Designing a minibinder against nucleoid-associated protein THEYE_A1069

The target was nucleoid-associated protein THEYE_A1069 from Thermodesulfovibrio yellowstonii.

Target sequence: MSKKMFGEIMRQAQKIQEEIQKKQEEVKKMTVEATSGGGMVTVQANGAGEIVSIKIDREVVNPDDIEMLEDLVLAAVNEAIKRAHELAQSEMAKVSMPFNLPGMPDLSSLFGKL

Starting binder sequence: PEPTVEDAERFAEQLMRQAERRGIYNPQELALVAYILALMAMDEGGHSDRYRRLFREFRRLLRRFRRRRRRRRR

In silico complex, binder last:
């Protein structure tokens, strides 16, 4: 492989890494929302999987039945996290990969087996 | 000056360290590391100590990524 071709491939790889980092920062600023109990509990998470907010309707706050509140919060949080992972995967898939260069193996099958 | 195989080695190590610190691995990061390893193998062959060391580190990273996906799926 020529030194010039090696260098071109390396520069492209570095550019892709920069695009990945940029997309990851963008995804962290994006949010998803999930609800439970017909909207009685609403949870927001960002694309990094962090919970950003929890809002609870007063109608589900009953000191004699805290277990129901806990169940609703748990359901909404789990769904929000699931949607956050889906968002992150969908957004990261928009980064172009891989380069088609002479002699380079097709790596797509490797990622199917991960 | 043109990048060297040593530059490729450092770049792959940096990518793997960044993925480990973040704790969240995505297929695009893994693809890029695999791409760099393939580039090094094409330039030096798959028998160099540098390539073998990096490949072992990459395999450890892949195993952690697969274990985390399996736990999420159950």
């Amino acid at each position: 492989m020529s030194k010039k071709m090696f260098g071109e491939i390396m520069r492209q790889a570095q550019k892709i890494q920069e695009e990945i980092q940029k997309k990851q920062e963008e995804v962290k600023k994006m949010t998803v929302e999930a609800t439970s109990g017909g909207g009685m509990v609403t949870v927001q998470a960002n694309g990094a999987g962090e919970i950003v907010s929890i809002k609870i309707d007063r109608e589900v706050v009953n000191p004699d039945d805290i277990e129901m509140l806990e169940d609703l919060v748990l359901a909404a949080v789990n769904e929000a996290i699931k949607r956050a992972h889906e968002l992150a995967q969908s957004e990261m898939a928009k980064v172009s990969m891989p380069f088609n260069l002479p002699g380079m193996p097709d790596l797509s099958s490797l990622f199917g087996k991960l | 000056p043109e990048p060297t195989v040593e530059d490729a080695e450092r770049f792959a190590e940096q990518l793997m360290r960044q993925a480990e610190r973040r704790g969240i691995y995505n297929p695009q990061e893994l693809a890029l590391v695999a791409y760099i390893l393939a580039l090094m193998a094409m330039d030096e062959g798959g028998h160099s100590d540098r390539y073998r060391r990096l490949f072992r580190e990459f395999r450890r990273l892949l195993r952690r990524f697969r274990r985390r996906r399996r736990r999420r799926r159950r």

All structures and changes in binding described here were computed, not measured.

Step 1 made four mutations in the starting binder, the first working design: E to A at position 2, L to I at 39, F to L at 65 and R to K at 69. E2 had formed a salt bridge with target R11, and L39 had rested against target M1, F6, I9 and M10. R69 had grazed target L114, while F65 had no steady partner. In terms of predicted binding, this was a step backward, and it was dropped. The variant could not be placed confidently on the target. The lost charge pair or the poorer fit of beta-branched isoleucine in a helix may have contributed.

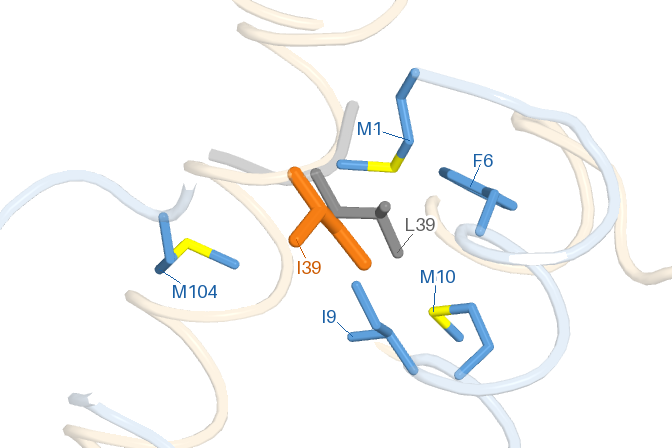
L to I at position 39 beside target M1, F6, I9 and M10, with the old side chain gray, the new one orange and target residues blue. The close-ups each come from a single predicted structure, whose polar contacts are dashed; the text counts only contacts that most of the models share.

Step 2 changed Q to I at position 28, in the binder's second helix, where glutamine had lain against target I20, M92 and M97. The computed outcome, compared with the working design, was a large loss. No reliable pose emerged. Although these neighbors are hydrophobic, the site may need glutamine's slender shape or polar tip.

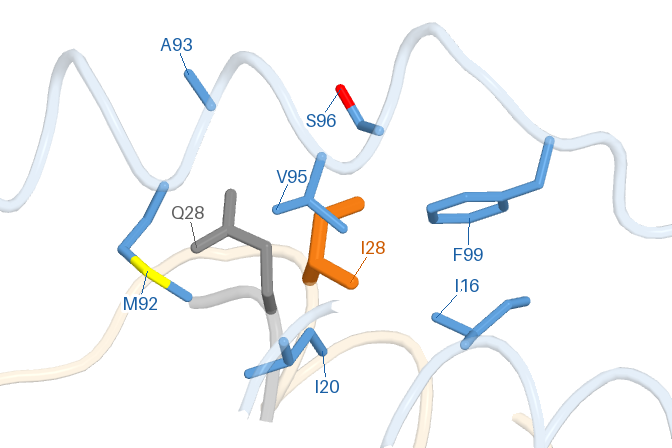
Q to I at position 28, near target I16, I20 and M92.

Step 3 combined Q to M at position 28, L to M at 32 and F to L at 65. Q28 had touched target I20, M92 and M97, L32 had touched target A13, I16 and Q17, and F65 had no lasting contact. Put simply, the binder was predicted to stick far less tightly. Its placement was uncertain, but two flexible methionines may have filled the middle of the interface less precisely.

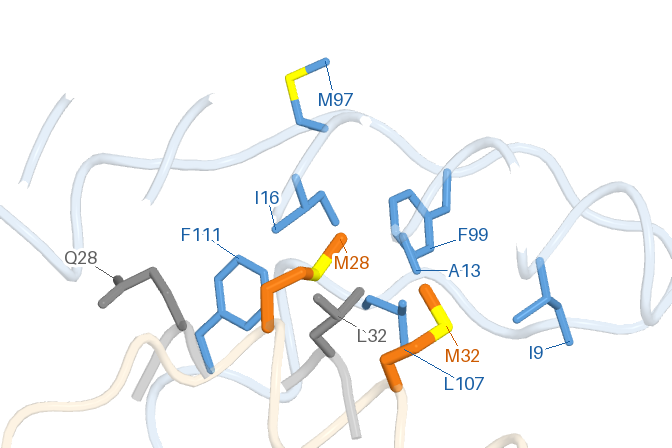
Q to M at position 28 and L to M at 32, among target A13, I16, M97 and F99.

Step 4 changed R to K at position 22 and L to D at 39. R22, in a loop, had brushed target Q24, while L39 had covered target M1, F6, I9 and M10. Following these mutations, the binder was expected to bind much more weakly. It had no dependable pose. Burying a carboxylate among nonpolar side chains was the likelier cost, since the loop mutation preserved charge.

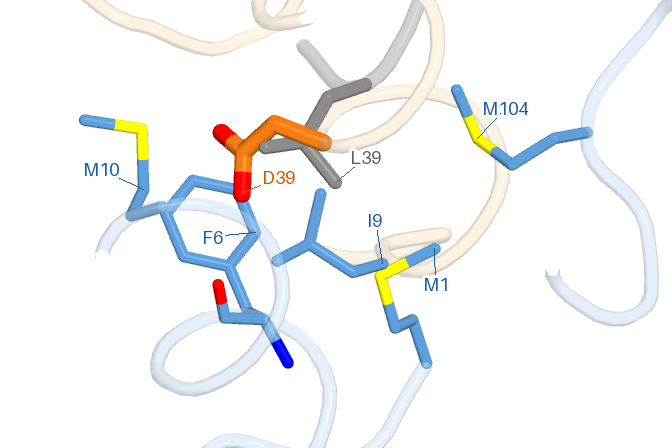
L to D at position 39, laid onto the earlier pose beside target M1, F6, I9 and M10.

Step 5 changed R to I at position 22 and L to N at 39, again replacing the residues next to target Q24 and the target's F6 patch. The pair greatly weakened the modelled interaction and was discarded. No convincing complex formed. Asparagine is neutral, so polarity alone may be unwelcome on that patch, though the loop mutation could have shared the blame.

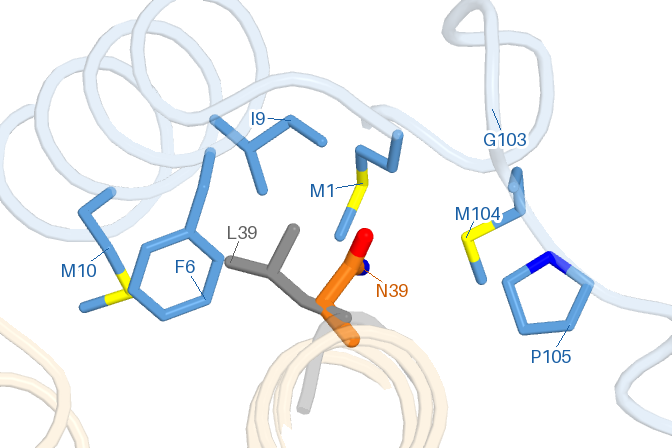
L to N at position 39, facing target M1, F6, I9 and M10.

Step 6 changed T to V at position 4 and L to V at 32. T4 had only skimmed target F6, whereas L32 had sat against target A13, I16 and Q17. For predicted binding, this was a long step back from the working design. The pose was unresolved. Valine is shorter than leucine and less suited to helices, so it may have left a gap at position 32.

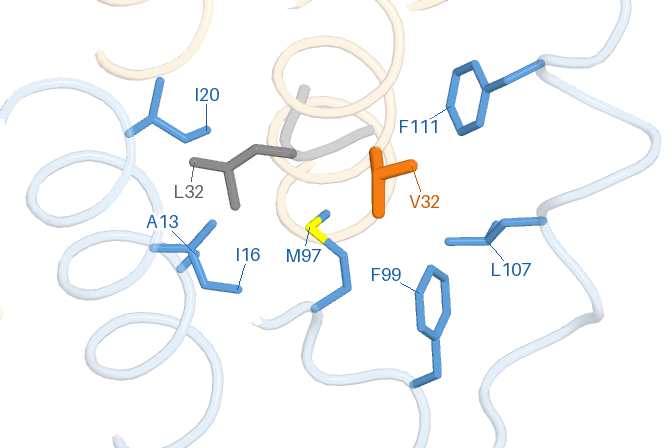
L to V at position 32, near target A13, I16 and I20.

Step 7 changed Q to N at position 18, I to F at 24 and A to L at 31. Q18 had hydrogen-bonded to target Q17 and Q21, I24 had grazed target A48, and A31 had touched target F111. The computed result against the working design was a gain, and all three were carried forward. L31 reached target M97 and F99 as well as F111, and binder Y35 picked up target L101. N18 lost the hydrogen bonds and F24 still only grazed A48, so fuller hydrophobic packing at 31 seemed the best explanation, though it was not tested alone.

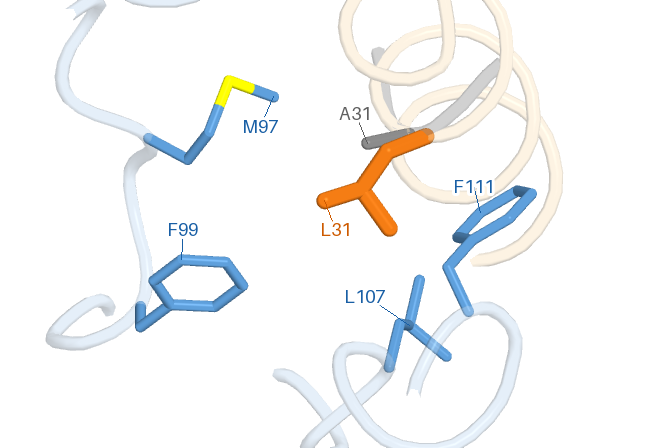
A to L at position 31, among target M97, F99, L107 and F111.

Step 8 changed L to K at position 15, where leucine in the first helix had leaned on target Q17. In short, the binder was predicted to hold on far less tightly, and leucine stayed. There was no trustworthy pose to inspect. A charge here may have been poorly solvated or may have disturbed the packing of the binder's own helices.

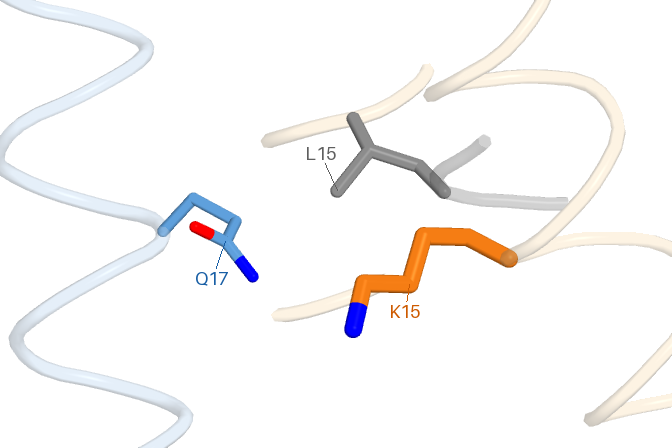
L to K at position 15, beside target Q17.

Step 9 changed E to R at position 29 and Y to D at 35. E29 had touched target I20, and Y35 had nestled among target I9, P98, L101, M104 and L107. After these mutations, computed binding was much weaker, and neither was kept. The binder found no confident placement. Exchanging an aromatic ring for a small acid in a hydrophobic pocket probably hurt, and the charge reversal at 29 may have added to the damage.

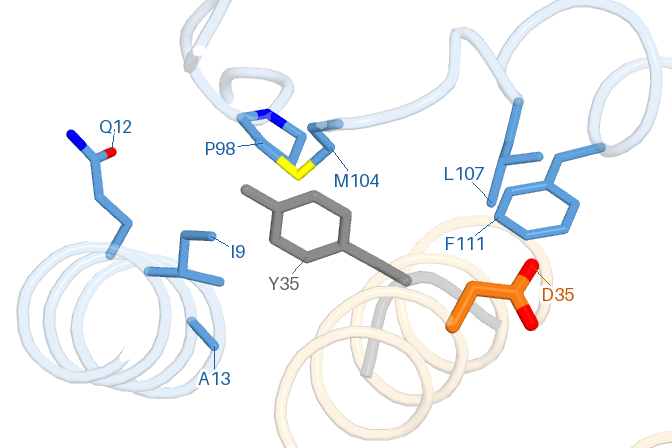
Y to D at position 35, among target I9, P98, M104 and L107.

Step 10 changed M to I at position 40 and R to F at 72, neither of which had been in steady contact with the target. The pair strengthened the predicted interaction and entered the working design. I40 still had no regular partner, but F72, near the end of the third helix, settled on target I81 and H85. Contacts also shifted elsewhere, with binder L32 gaining target F99 and binder Y35 losing target I9 and L101. The new ring plausibly extended the interface onto another target helix.

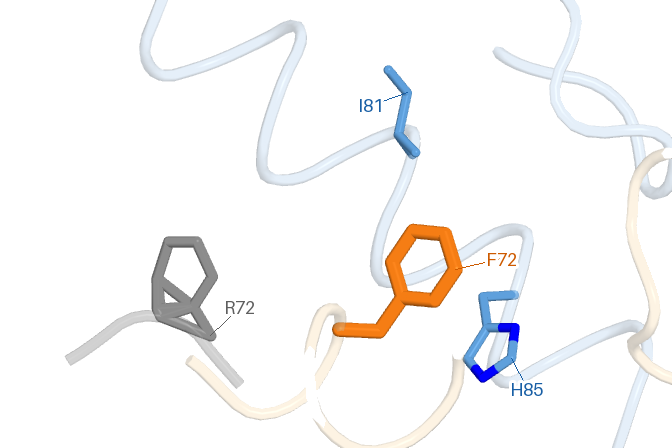
R to F at position 72 near target I81 and H85, with the old binder laid onto the new pose.

Step 11 changed R to E at position 69, where arginine had hydrogen-bonded to target Q89. In terms of modelled binding, this was an improvement, and it was retained. E69 hydrogen-bonded to both target H85 and Q89 and touched target L114, although binder F58 lost target F111. Glutamate probably suited these hydrogen-bond donors, and it may have eased repulsion within the binder's arginine-rich helix.

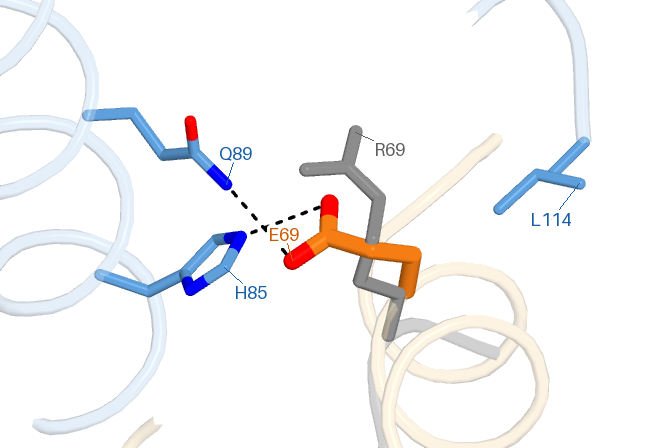
R to E at position 69, with target H85, Q89 and L114.

Step 12 changed P to R at position 27, at the start of the second helix, where proline had met target Q89 and F111. Relative to the working design, the predicted outcome was a gain, and arginine was kept. R27 itself held only the F111 contact. Nearby, binder F24 gained target A84 and H85, and binder Y25 made a backbone hydrogen bond to target Q24, while binder V5 and N26 lost target F6 and M92, respectively. Removing the rigid proline may have let the preceding loop settle differently.

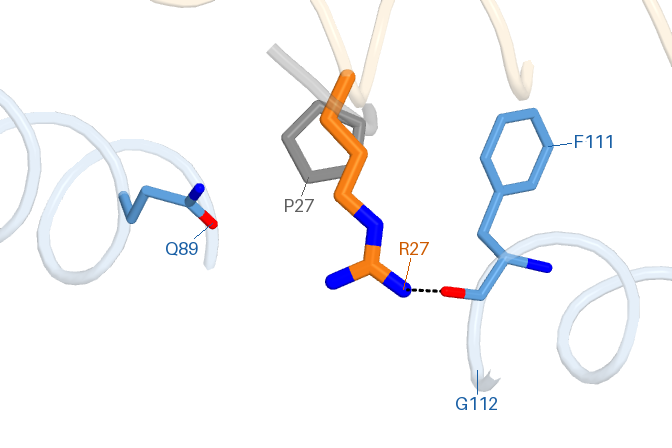
P to R at position 27, near target Q89, F111 and G112.

Step 13 changed E to P at position 29, A to L at 34, Y to F at 35 and R to Q at 68. E29 had touched target I20 and hydrogen-bonded to target Q24, and Y35 had rested on target M104 and L107. A34 had scarcely reached target L107 and L110, and R68 had brushed target H85. Put simply, the binder was predicted to stick more tightly, and all four were adopted. L34 lay against target L107, L110, F111 and L114, while F35 added target I9, A13 and F99. Q68 hydrogen-bonded to target H85, P29 kept target I20, and binder N26 now bonded to target Q24. Broader nonpolar packing was a likely contributor, but no single mutation could be credited.

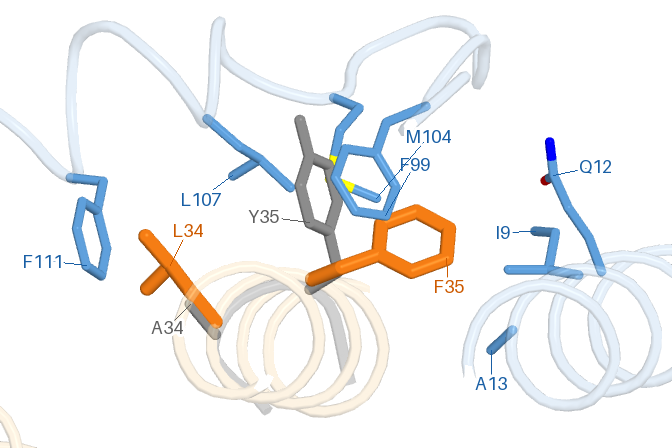
Y to F at position 35 and A to L at 34, among target I9, F99, M104, L107 and F111.

Step 14 changed F to R at both positions 24 and 72. F24 had by then spread over target G47, A48, G49, I81, A84 and H85, and F72 had covered target I81, K82 and H85. Following these mutations, the binder was expected to bind more weakly, so both rings stayed. Each arginine hydrogen-bonded to target H85, with R24 also bonding to the backbone of target A48 and R72 to target Q89. Binder Q28 and E69 lost their bonds to target M92 and H85, respectively. The new polar contacts apparently did not repay the lost packing and bonds.

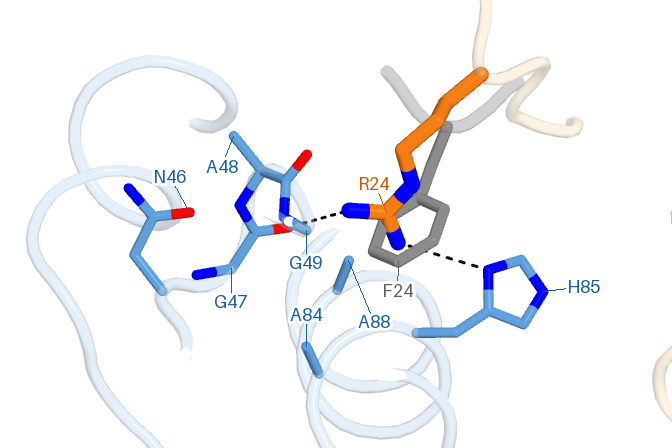
F to R at position 24, beside target G47, A48, G49, A84 and H85.

Step 15 changed R to A at position 22, N to S at 26 and E to R at 57. R22 had lain against target Q24, N26 had bonded to that glutamine and touched target M92, and E57 had no stable contact. These mutations left the predicted interaction about where it was and were not kept. A22 barely reached Q24, S26 retained only M92, and R57 found no partner. The binder's contacts with target Q24 therefore seemed dispensable.

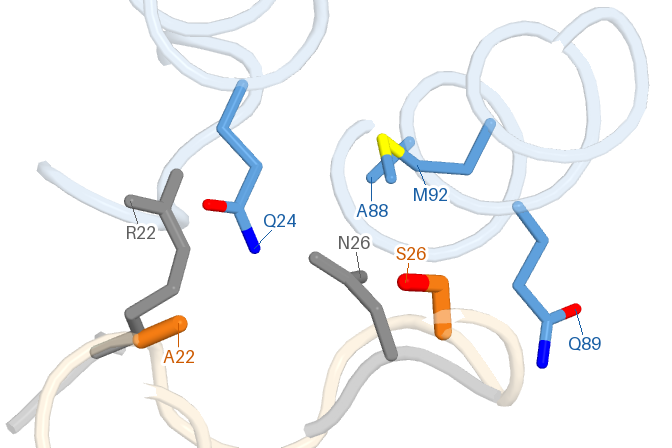
N to S at position 26 and R to A at 22, near target Q24 and M92.

Step 16 changed A to N at position 8, L to G at 31 and F to R at 65. A8 had faced target F6 and M10, L31 had sat among target M97, F99, L107 and F111, and F65 had come to touch target F111. In computed binding, this was a large step backward from the working design. No reliable pose remained. Each mutation could have cost nonpolar contact, and glycine may also have loosened the second helix.

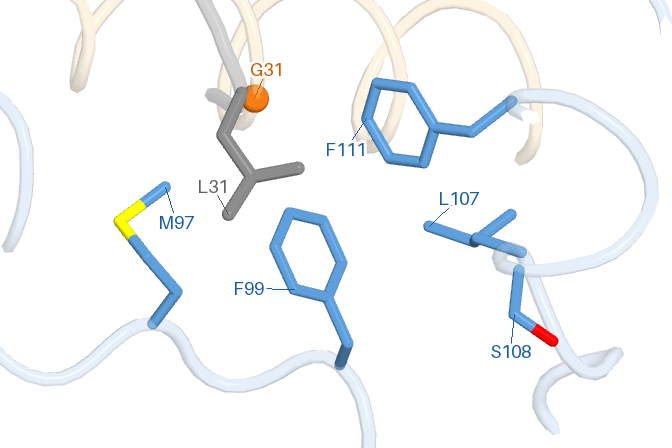
L to G at position 31, among target M97, F99, L107 and F111.

Step 17 changed L to A at position 39, where leucine had still covered target M1, F6, I9 and M10. The predicted outcome against the working design was a wash, and leucine was retained. A39 only skimmed the patch, but binder I36 gained target M10 and A13, which may have compensated. Taken with the aspartate and asparagine variants, this suggested that nonpolar character mattered more here than size.

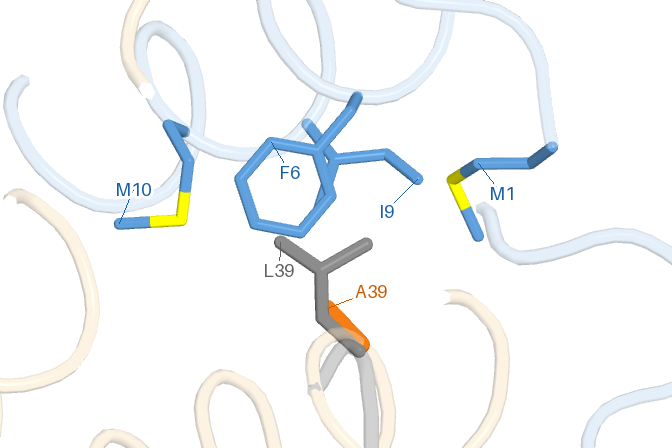
L to A at position 39, facing target M1, F6, I9 and M10.

The best design overall was the one from step 13, which carried the mutations of steps 7, 10, 11, 12 and 13 and was predicted to bind far better than the start, with a confidently modelled interface.

Final binder sequence: PEPTVEDAERFAEQLMRNAERRGFYNRQPLLLVLFILALIAMDEGGHSDRYRRLFREFRRLLRRFRRQERRFRR

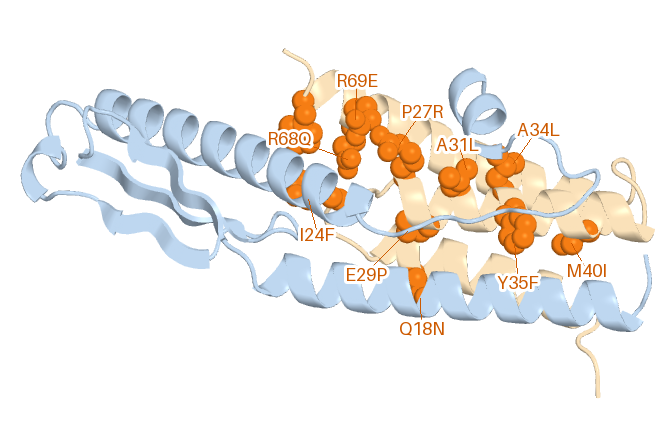
The final complex, with the target pale blue, the binder pale orange and side chains that differ from the start as orange spheres.

The predictions favored a binder whose second helix presented a broad nonpolar face. Leucines at 31, 32 and 34 and phenylalanine at 35 covered the target surface running from I9, A13 and I16 to F99, L107 and F111. Glutamine was preferred at binder position 28, leucine at 15, and leucine or alanine at 39. Around target I81, H85 and Q89, the predictions favored aromatic rings at binder positions 24 and 72 together with a hydrogen-bonding glutamate at 69. Arginine did better than proline at 27, while 22 and 26 tolerated smaller residues.

The clearest things to avoid, each tested alone, were lysine at 15 and isoleucine at 28. Combined mutations also argued against polar residues at 39, an acid at 35, smaller side chains at 31 and 32, and arginines in place of the rings at 24 and 72, even when those arginines made new hydrogen bonds.